Point mutations in a nanobody against a PIN domain protein

The target is a PIN domain-containing protein from Candidatus Woykebacteria, and the sequence used may be just one domain of it.

Target sequence: MKLVLDASIILKLVRTENEEDQQIALDILKAFQDNKIDILLPNFWVFEIGNALVTRNVENFVTLYDFLLTVEFPTYTFKSGELISIGELAKEYKVSFYDASYHYLARLTSSTLVTADEKYFEKVKDIGNIRLLKDLELPD

Starting binder, a nanobody (VHH) of 114 residues: QVQLVESGGGLVQVGGSLRLSCVVSGSDLPILIMGWYRQAPGKRREMVADIFFGGKIRYAGSVKGRFTISRDNAKKTSYLQMNNVKPEDTGVYYCRLLTGSDYWGQGTQVTVSS

Predicted starting complex, target first:
């Protein structure tokens, strides 16, 4: 099983507002660490997460960001032609360049994008390579 | 309701060894970081060692090779084995836990004497 996680899923690793969501995200992380699944992210994920933590004005930013960086997710750096294709995908479906980047990576690598964004999912479900977090089943 | 209880501090001679323990209770959330910090008189609290979710370990450069952090998940206990201690290791040692929030123990005094 090959997954791409968007920033909202990654943030659930350290968010406690929904304990069930945090536990599901940590189950994904444990499955990755146990080599039961593969994870690949766009290389810019660190900037997106950094911005999200700063925007939330969390008291313990340094600790949370340090934890997430220490996971050391594998990353992908898009080539120029791929960036153009991402832009074309974003224009076609009227979604952000960042959202299209995660989804394009999932298609490029025959992976599944995991998202908690139901509005995004409804716009793009016909593309494939996408699953809502609530519908995700991990291998045993 | 999360509680951290340190033990094992005390007086130790230069070049000696000491083992600190930290028992965690009251947490139902996953433990993301379990670690040890220290504070010498007139200095800032500094990281000594951390264990991250999944088992990755990090040491301060000043203790690497002399100190060893470990954990017993069944007992919810973290250990800091301090070997070949130096006078600069004197200070109050705090257990640290990231589980939903950052938690700190009350600290245990370590004094290295010649």

The site is mostly helical. It includes a hydrophobic patch of target V14, L26, L29, L64 and F67, with polar residues such as E19, K30, T63, D66 and T70 around it, and target R15, T16 and N60 in adjoining loops. Residues are numbered sequentially along each chain, not by an antibody scheme.

Structures and binding effects alike are computed, not measured, with each outcome taken from how a model scores the interface. Each mutant is compared with the parent sequence, meaning the best design so far.

The first mutant is F52N, in CDR2 of the binder, where the phenylalanine lies against target F67 and T70. It underperforms in silico by a wide margin. The model cannot place the mutant on the target with confidence, so there are no new contacts to read. A small amide probably cannot replace the close fit of a phenyl ring against F67.

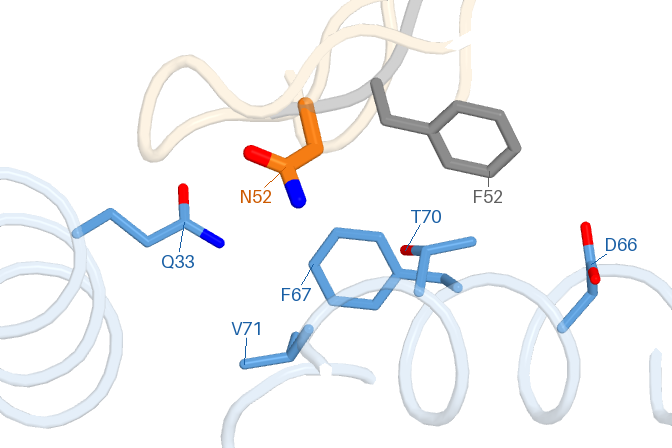
Binder F52N near target D66, F67 and T70, with the old side chain in gray, the new one in orange and target residues in blue. Throughout, dashed lines are the polar contacts of just the one model drawn; the text counts only contacts that most of the models share.

Binder L32, in CDR1, touches target V14, L26 and F67, and the next mutation is L32V. The mutant comes out far behind in the prediction and has no dependable pose. Valine is still hydrophobic, but it is shorter and branches next to the backbone, so it may be unable to span the three residues that leucine reaches.

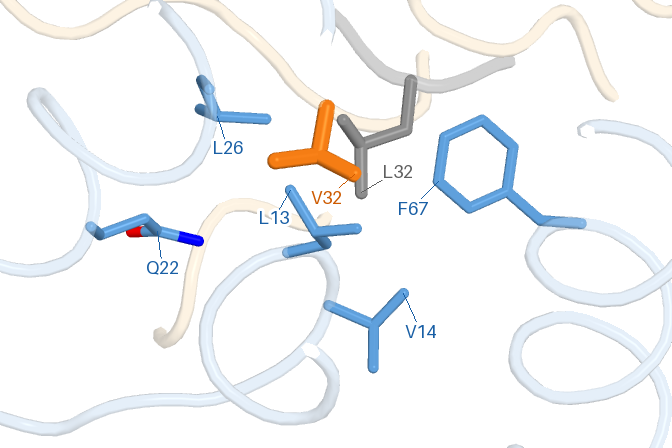
Binder L32V with target L13, V14, Q22, L26 and F67.

G100H adds a side chain in CDR3, where the binder's glycine only grazes target T16. The mutation is predicted to be strongly deleterious. No reliable complex emerges, and the glycine's faint contact does not explain the loss. One possibility is that a rigid imidazole ring fits poorly against this target loop.

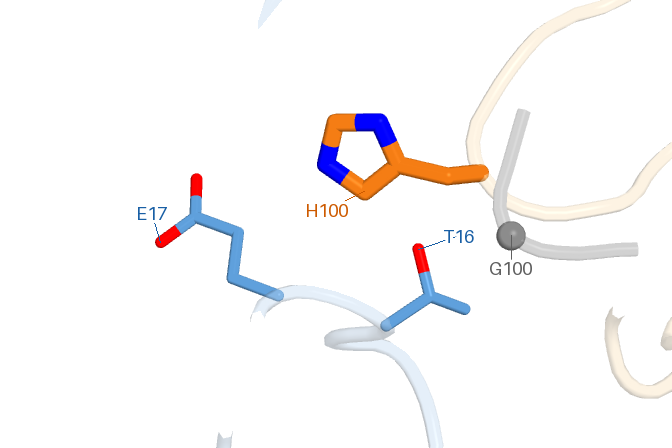
Binder G100H beside target T16 and E17.

In CDR1, binder I33 rests on target F67, and I33L exchanges it for its isomer. This mutant is inferior by the score, and its placement is uncertain. Size and hydrophobicity are essentially unchanged, which suggests that the position of the branch matters, either for meeting F67 or for supporting the binder's own loop.

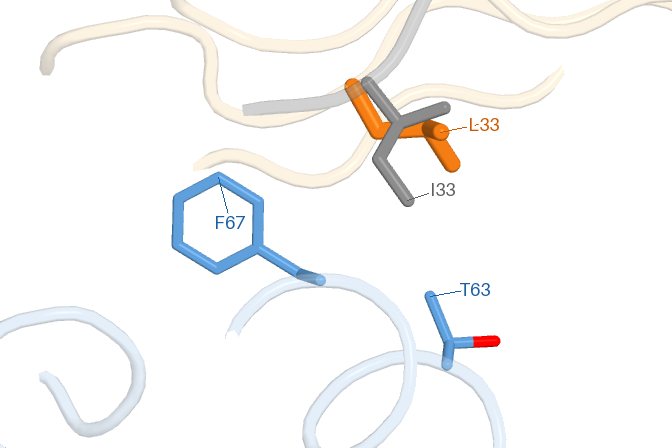
Binder I33L with target T63 and F67.

F52W returns to the binder phenylalanine that covers target F67 and T70. The prediction puts it far behind the parent sequence, again without a trustworthy pose. Tryptophan keeps the aromatic character but adds bulk. Taken with F52N, this points to a space suited to a single phenyl ring.

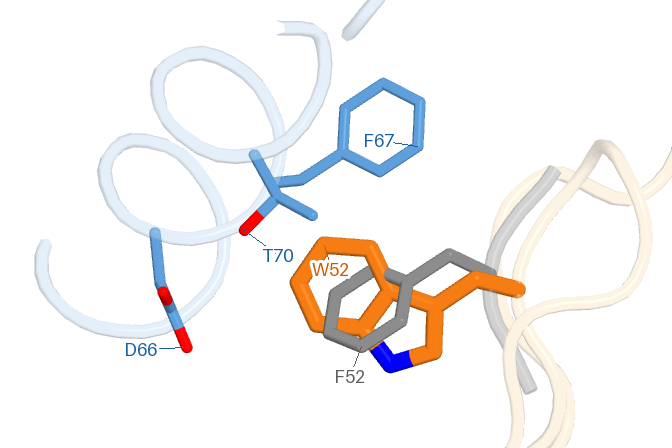
Binder F52W with target D66, F67 and T70.

The neighboring binder residue, F53, lies across target L26, L29, K30 and F67. With F53I, the design underperforms heavily in silico. The model settles on no clear binding mode. A compact, branched side chain likely covers less of this broad surface than a flat ring does.

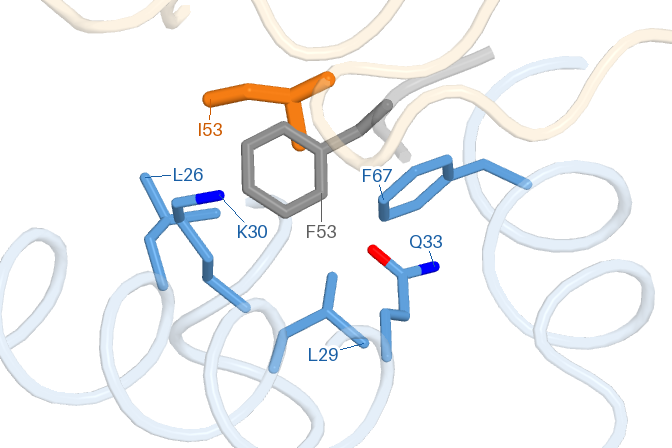
Binder F53I with target L26, L29, K30, Q33 and F67.

L32E puts an acid in place of the binder leucine that meets target V14, L26 and F67. It is far inferior by the score, and the modelled complex is unreliable. Burying a carboxylate among these nonpolar side chains would mean shedding its water with little in return, which is a plausible cause.

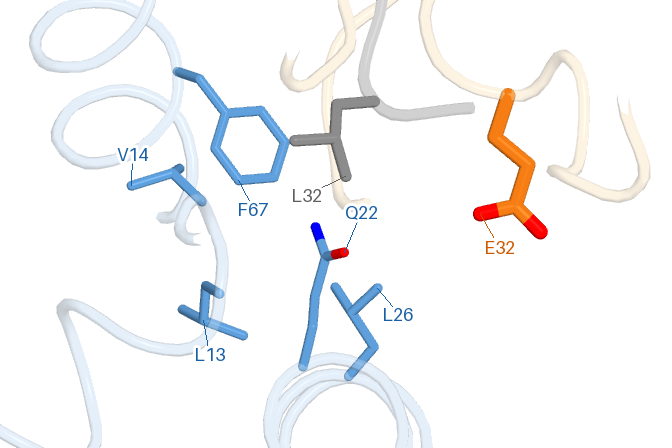
Binder L32E, overlaid on the parent's pose, with target L13, V14, Q22, L26 and F67.

G100Q is another substitution of the CDR3 glycine that brushes target T16. It comes out ahead in the prediction and is carried into the parent sequence. The glutamine packs against target V14, R15 and Q22 and forms hydrogen bonds to Q22 and the backbone of T16, while its own backbone bonds to target N60. Elsewhere, binder R96 loses a hydrogen bond to target T63. A flexible, neutral amide that can both donate and accept hydrogen bonds seems to suit this polar edge in a way the histidine ring does not.

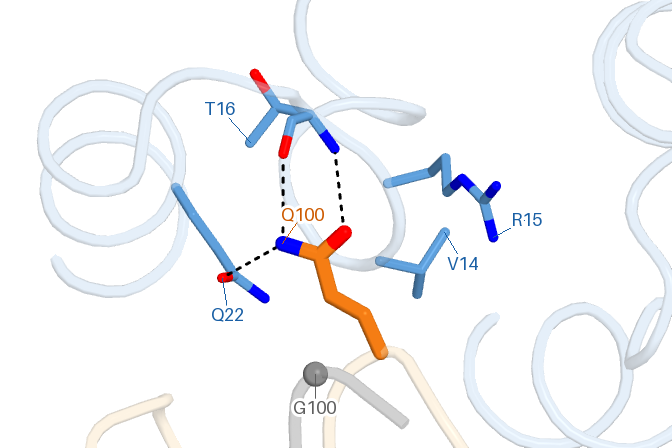
Binder G100Q with target V14, R15, T16 and Q22.

In the updated parent sequence, CDR3 residue D102 touches target T63 and forms a hydrogen bond with it. Changing it to leucine, D102L, is predicted to be deleterious. The leucine touches target N60 instead. Binder Q100 also loses its packing against target V14 and R15, and binder P30 parts from target Q22. Leucine cannot accept a hydrogen bond from threonine, and losing that anchor may shift the neighboring contacts.

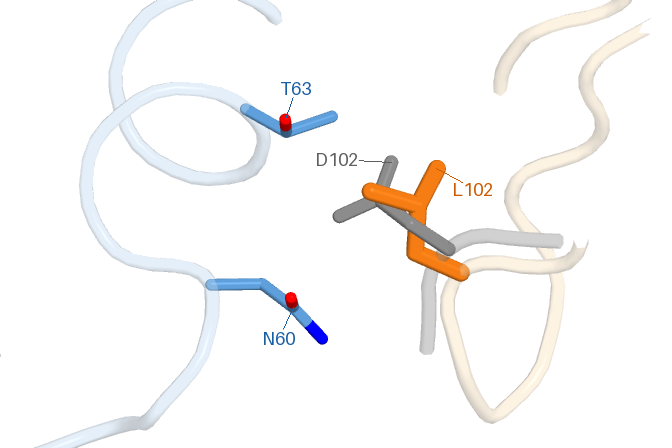
Binder D102L with target N60 and T63.

Q100R replaces the binder glutamine that contacts target V14, R15, T16, Q22 and N60. The mutant falls far behind in the prediction. The arginine reaches target E19 and forms a salt bridge, but keeps none of the glutamine's contacts. Binder D102 loses target T63 and binder P30 loses target Q22, although binder R96 regains its bond to T63. One probably exposed ion pair appears to be a poor trade for a network of close hydrogen bonds.

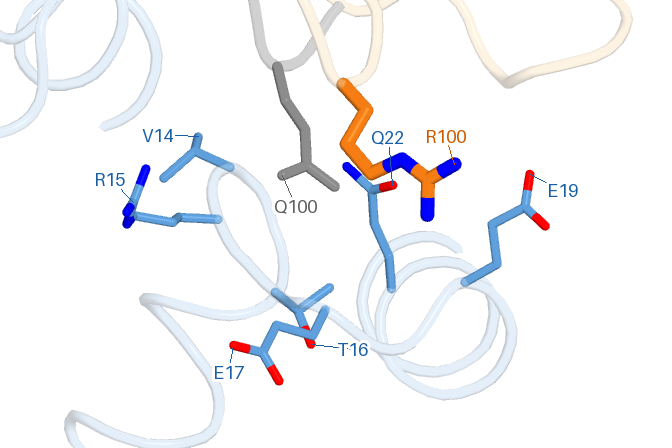
Binder Q100R with target V14, R15, T16, E19 and Q22.

The binder's own L29, in CDR1, leans on target E19. The mutant L29I underperforms the parent sequence in silico. Isoleucine still touches E19, while at target T63 binder D102 loses its packing and binder R96 recovers a hydrogen bond. These small shifts do not clearly account for the result.

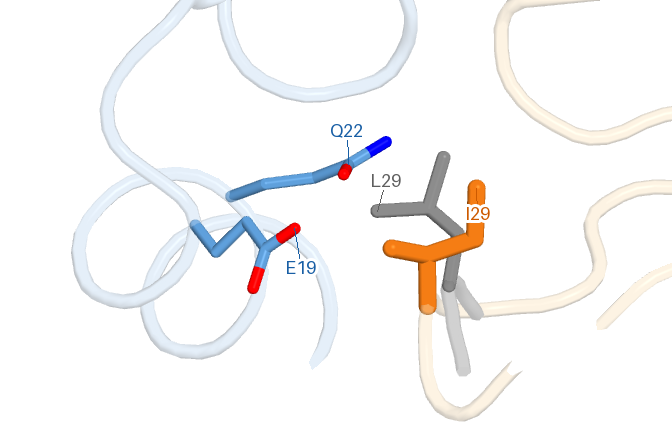
Binder L29I with target E19 and Q22.

G54Y introduces a ring in CDR2, at a binder glycine that makes only glancing contact with target Q33. The mutant is superior by the score and becomes the parent sequence. The tyrosine packs against target L29 and Q33, and new hydrogen bonds join binder R58 to target T70 and binder D102 to target N60. In exchange, binder L32 loses target V14, and binder F53 loses both its contact with target K30 and a backbone hydrogen bond to Q33. The likely benefit is wider coverage of the hydrophobic patch, with a ring polar enough to sit at its rim.

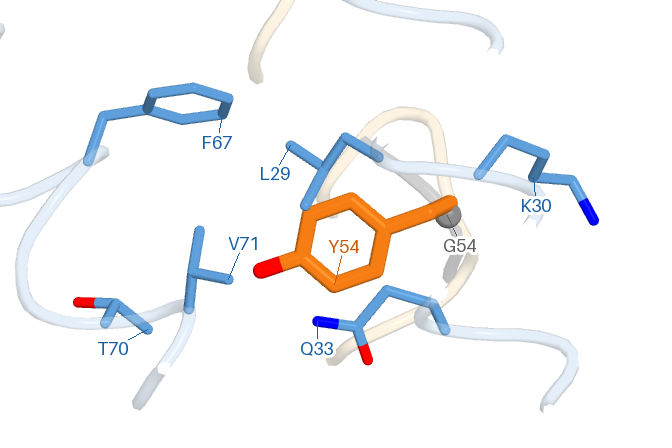
Binder G54Y with target L29, K30, Q33, F67, T70 and V71.

Binder P30, in CDR1, sits against target Q22 and L26, and P30N swaps its ring for an amide. The prediction places this mutant behind. The asparagine keeps the L26 contact and hydrogen-bonds to Q22, and binder L32 regains target V14. However, binder Q100 loses its own bond to Q22 and its packing on V14, and binder L29 leaves target E19. The new amide may simply compete with Q100 for a partner, while the loop gives up the stiffness of proline.

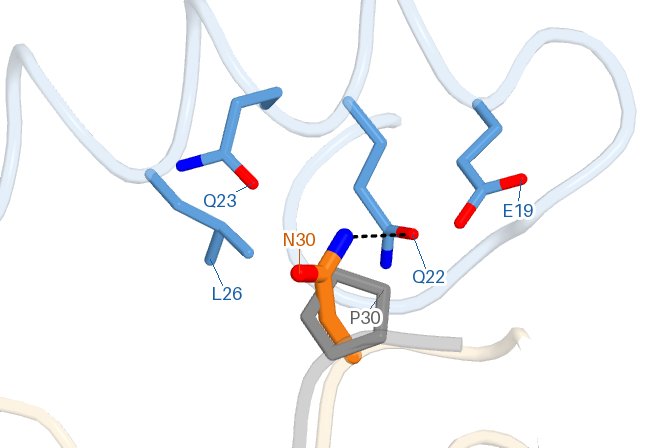
Binder P30N with target E19, Q22, Q23 and L26.

L32H alters the binder leucine that now touches target L26 and F67. It is predicted to be highly deleterious, and no convincing pose is found. Histidine is flat and polar, and probably matches this greasy surface badly. Along with valine and glutamate, it suggests that the position needs both the reach and the nonpolar character of leucine.

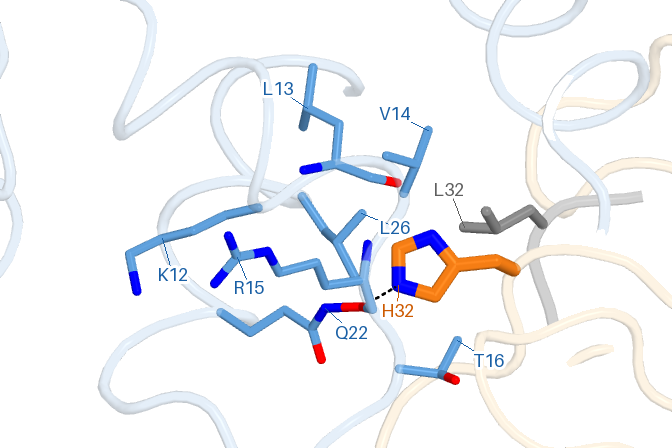
Binder L32H with target L13, V14, T16, Q22 and L26.

R96H shortens a CDR3 arginine of the binder that by now hardly meets target T63. The mutant outperforms the parent sequence in silico and is kept. The histidine makes no consistent contact with the target, though binder L32 packs against target V14 again. The contacts do not settle the cause, but removing a long, charged side chain with little to do may let the loops seat better.

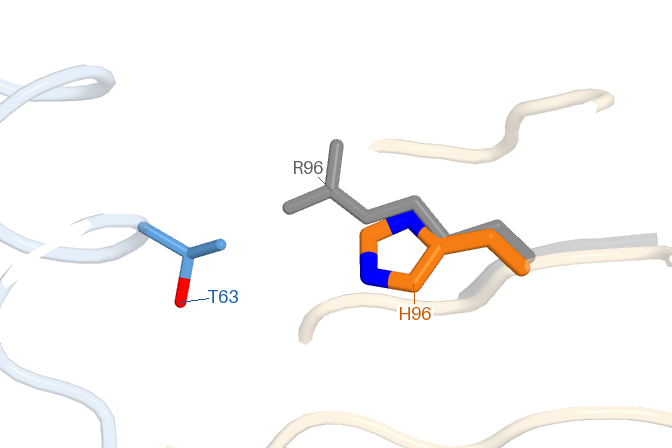
Binder R96H near target T63.

The best design overall carries G100Q, G54Y and R96H. It comes out far ahead of the starting nanobody in the prediction, and its interface is modelled with confidence.

Final sequence: QVQLVESGGGLVQVGGSLRLSCVVSGSDLPILIMGWYRQAPGKRREMVADIFFYGKIRYAGSVKGRFTISRDNAKKTSYLQMNNVKPEDTGVYYCHLLTQSDYWGQGTQVTVSS

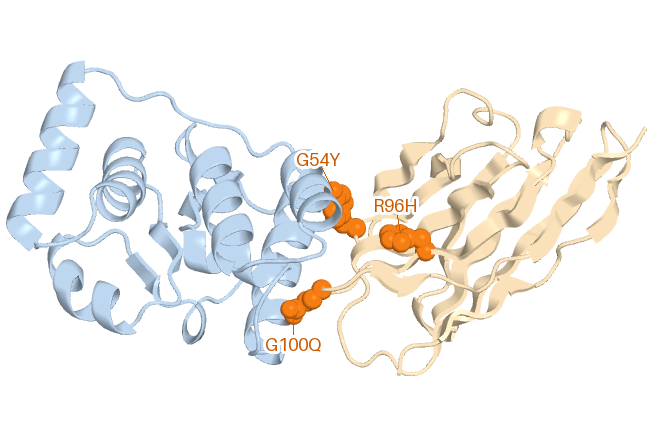
The whole final complex, with the target in pale blue, the binder in pale orange and the side chains that differ from the start as orange spheres.

The predictions favor a closely fitted hydrophobic core around target F67 and L26. On the binder, that means leucine at 32, isoleucine at 33 and phenylalanine at 52 and 53, extended by a tyrosine at 54 over target L29 and Q33. Beside this core, the model prefers the binder's original leucine at 29 and proline at 30.

At the polar edge, the predictions favor glutamine at binder position 100, bonding to target Q22 and the R15–T16 backbone, and aspartate at 102, bonding to target N60 and T63. Histidine is preferred to arginine at binder position 96 without being a contact itself. Binder K56 on target T70, R58 on D66 and T70, and L98 on T63 and L64 complete the modelled interface, though none is tested by mutation.

The changes to avoid, by these predictions, are polar or charged side chains in the core, and even conservative changes of size or branching there. Also disfavored are histidine or arginine at binder position 100, leucine at 102, and new salt bridges or hydrogen bonds that come at the expense of an existing network.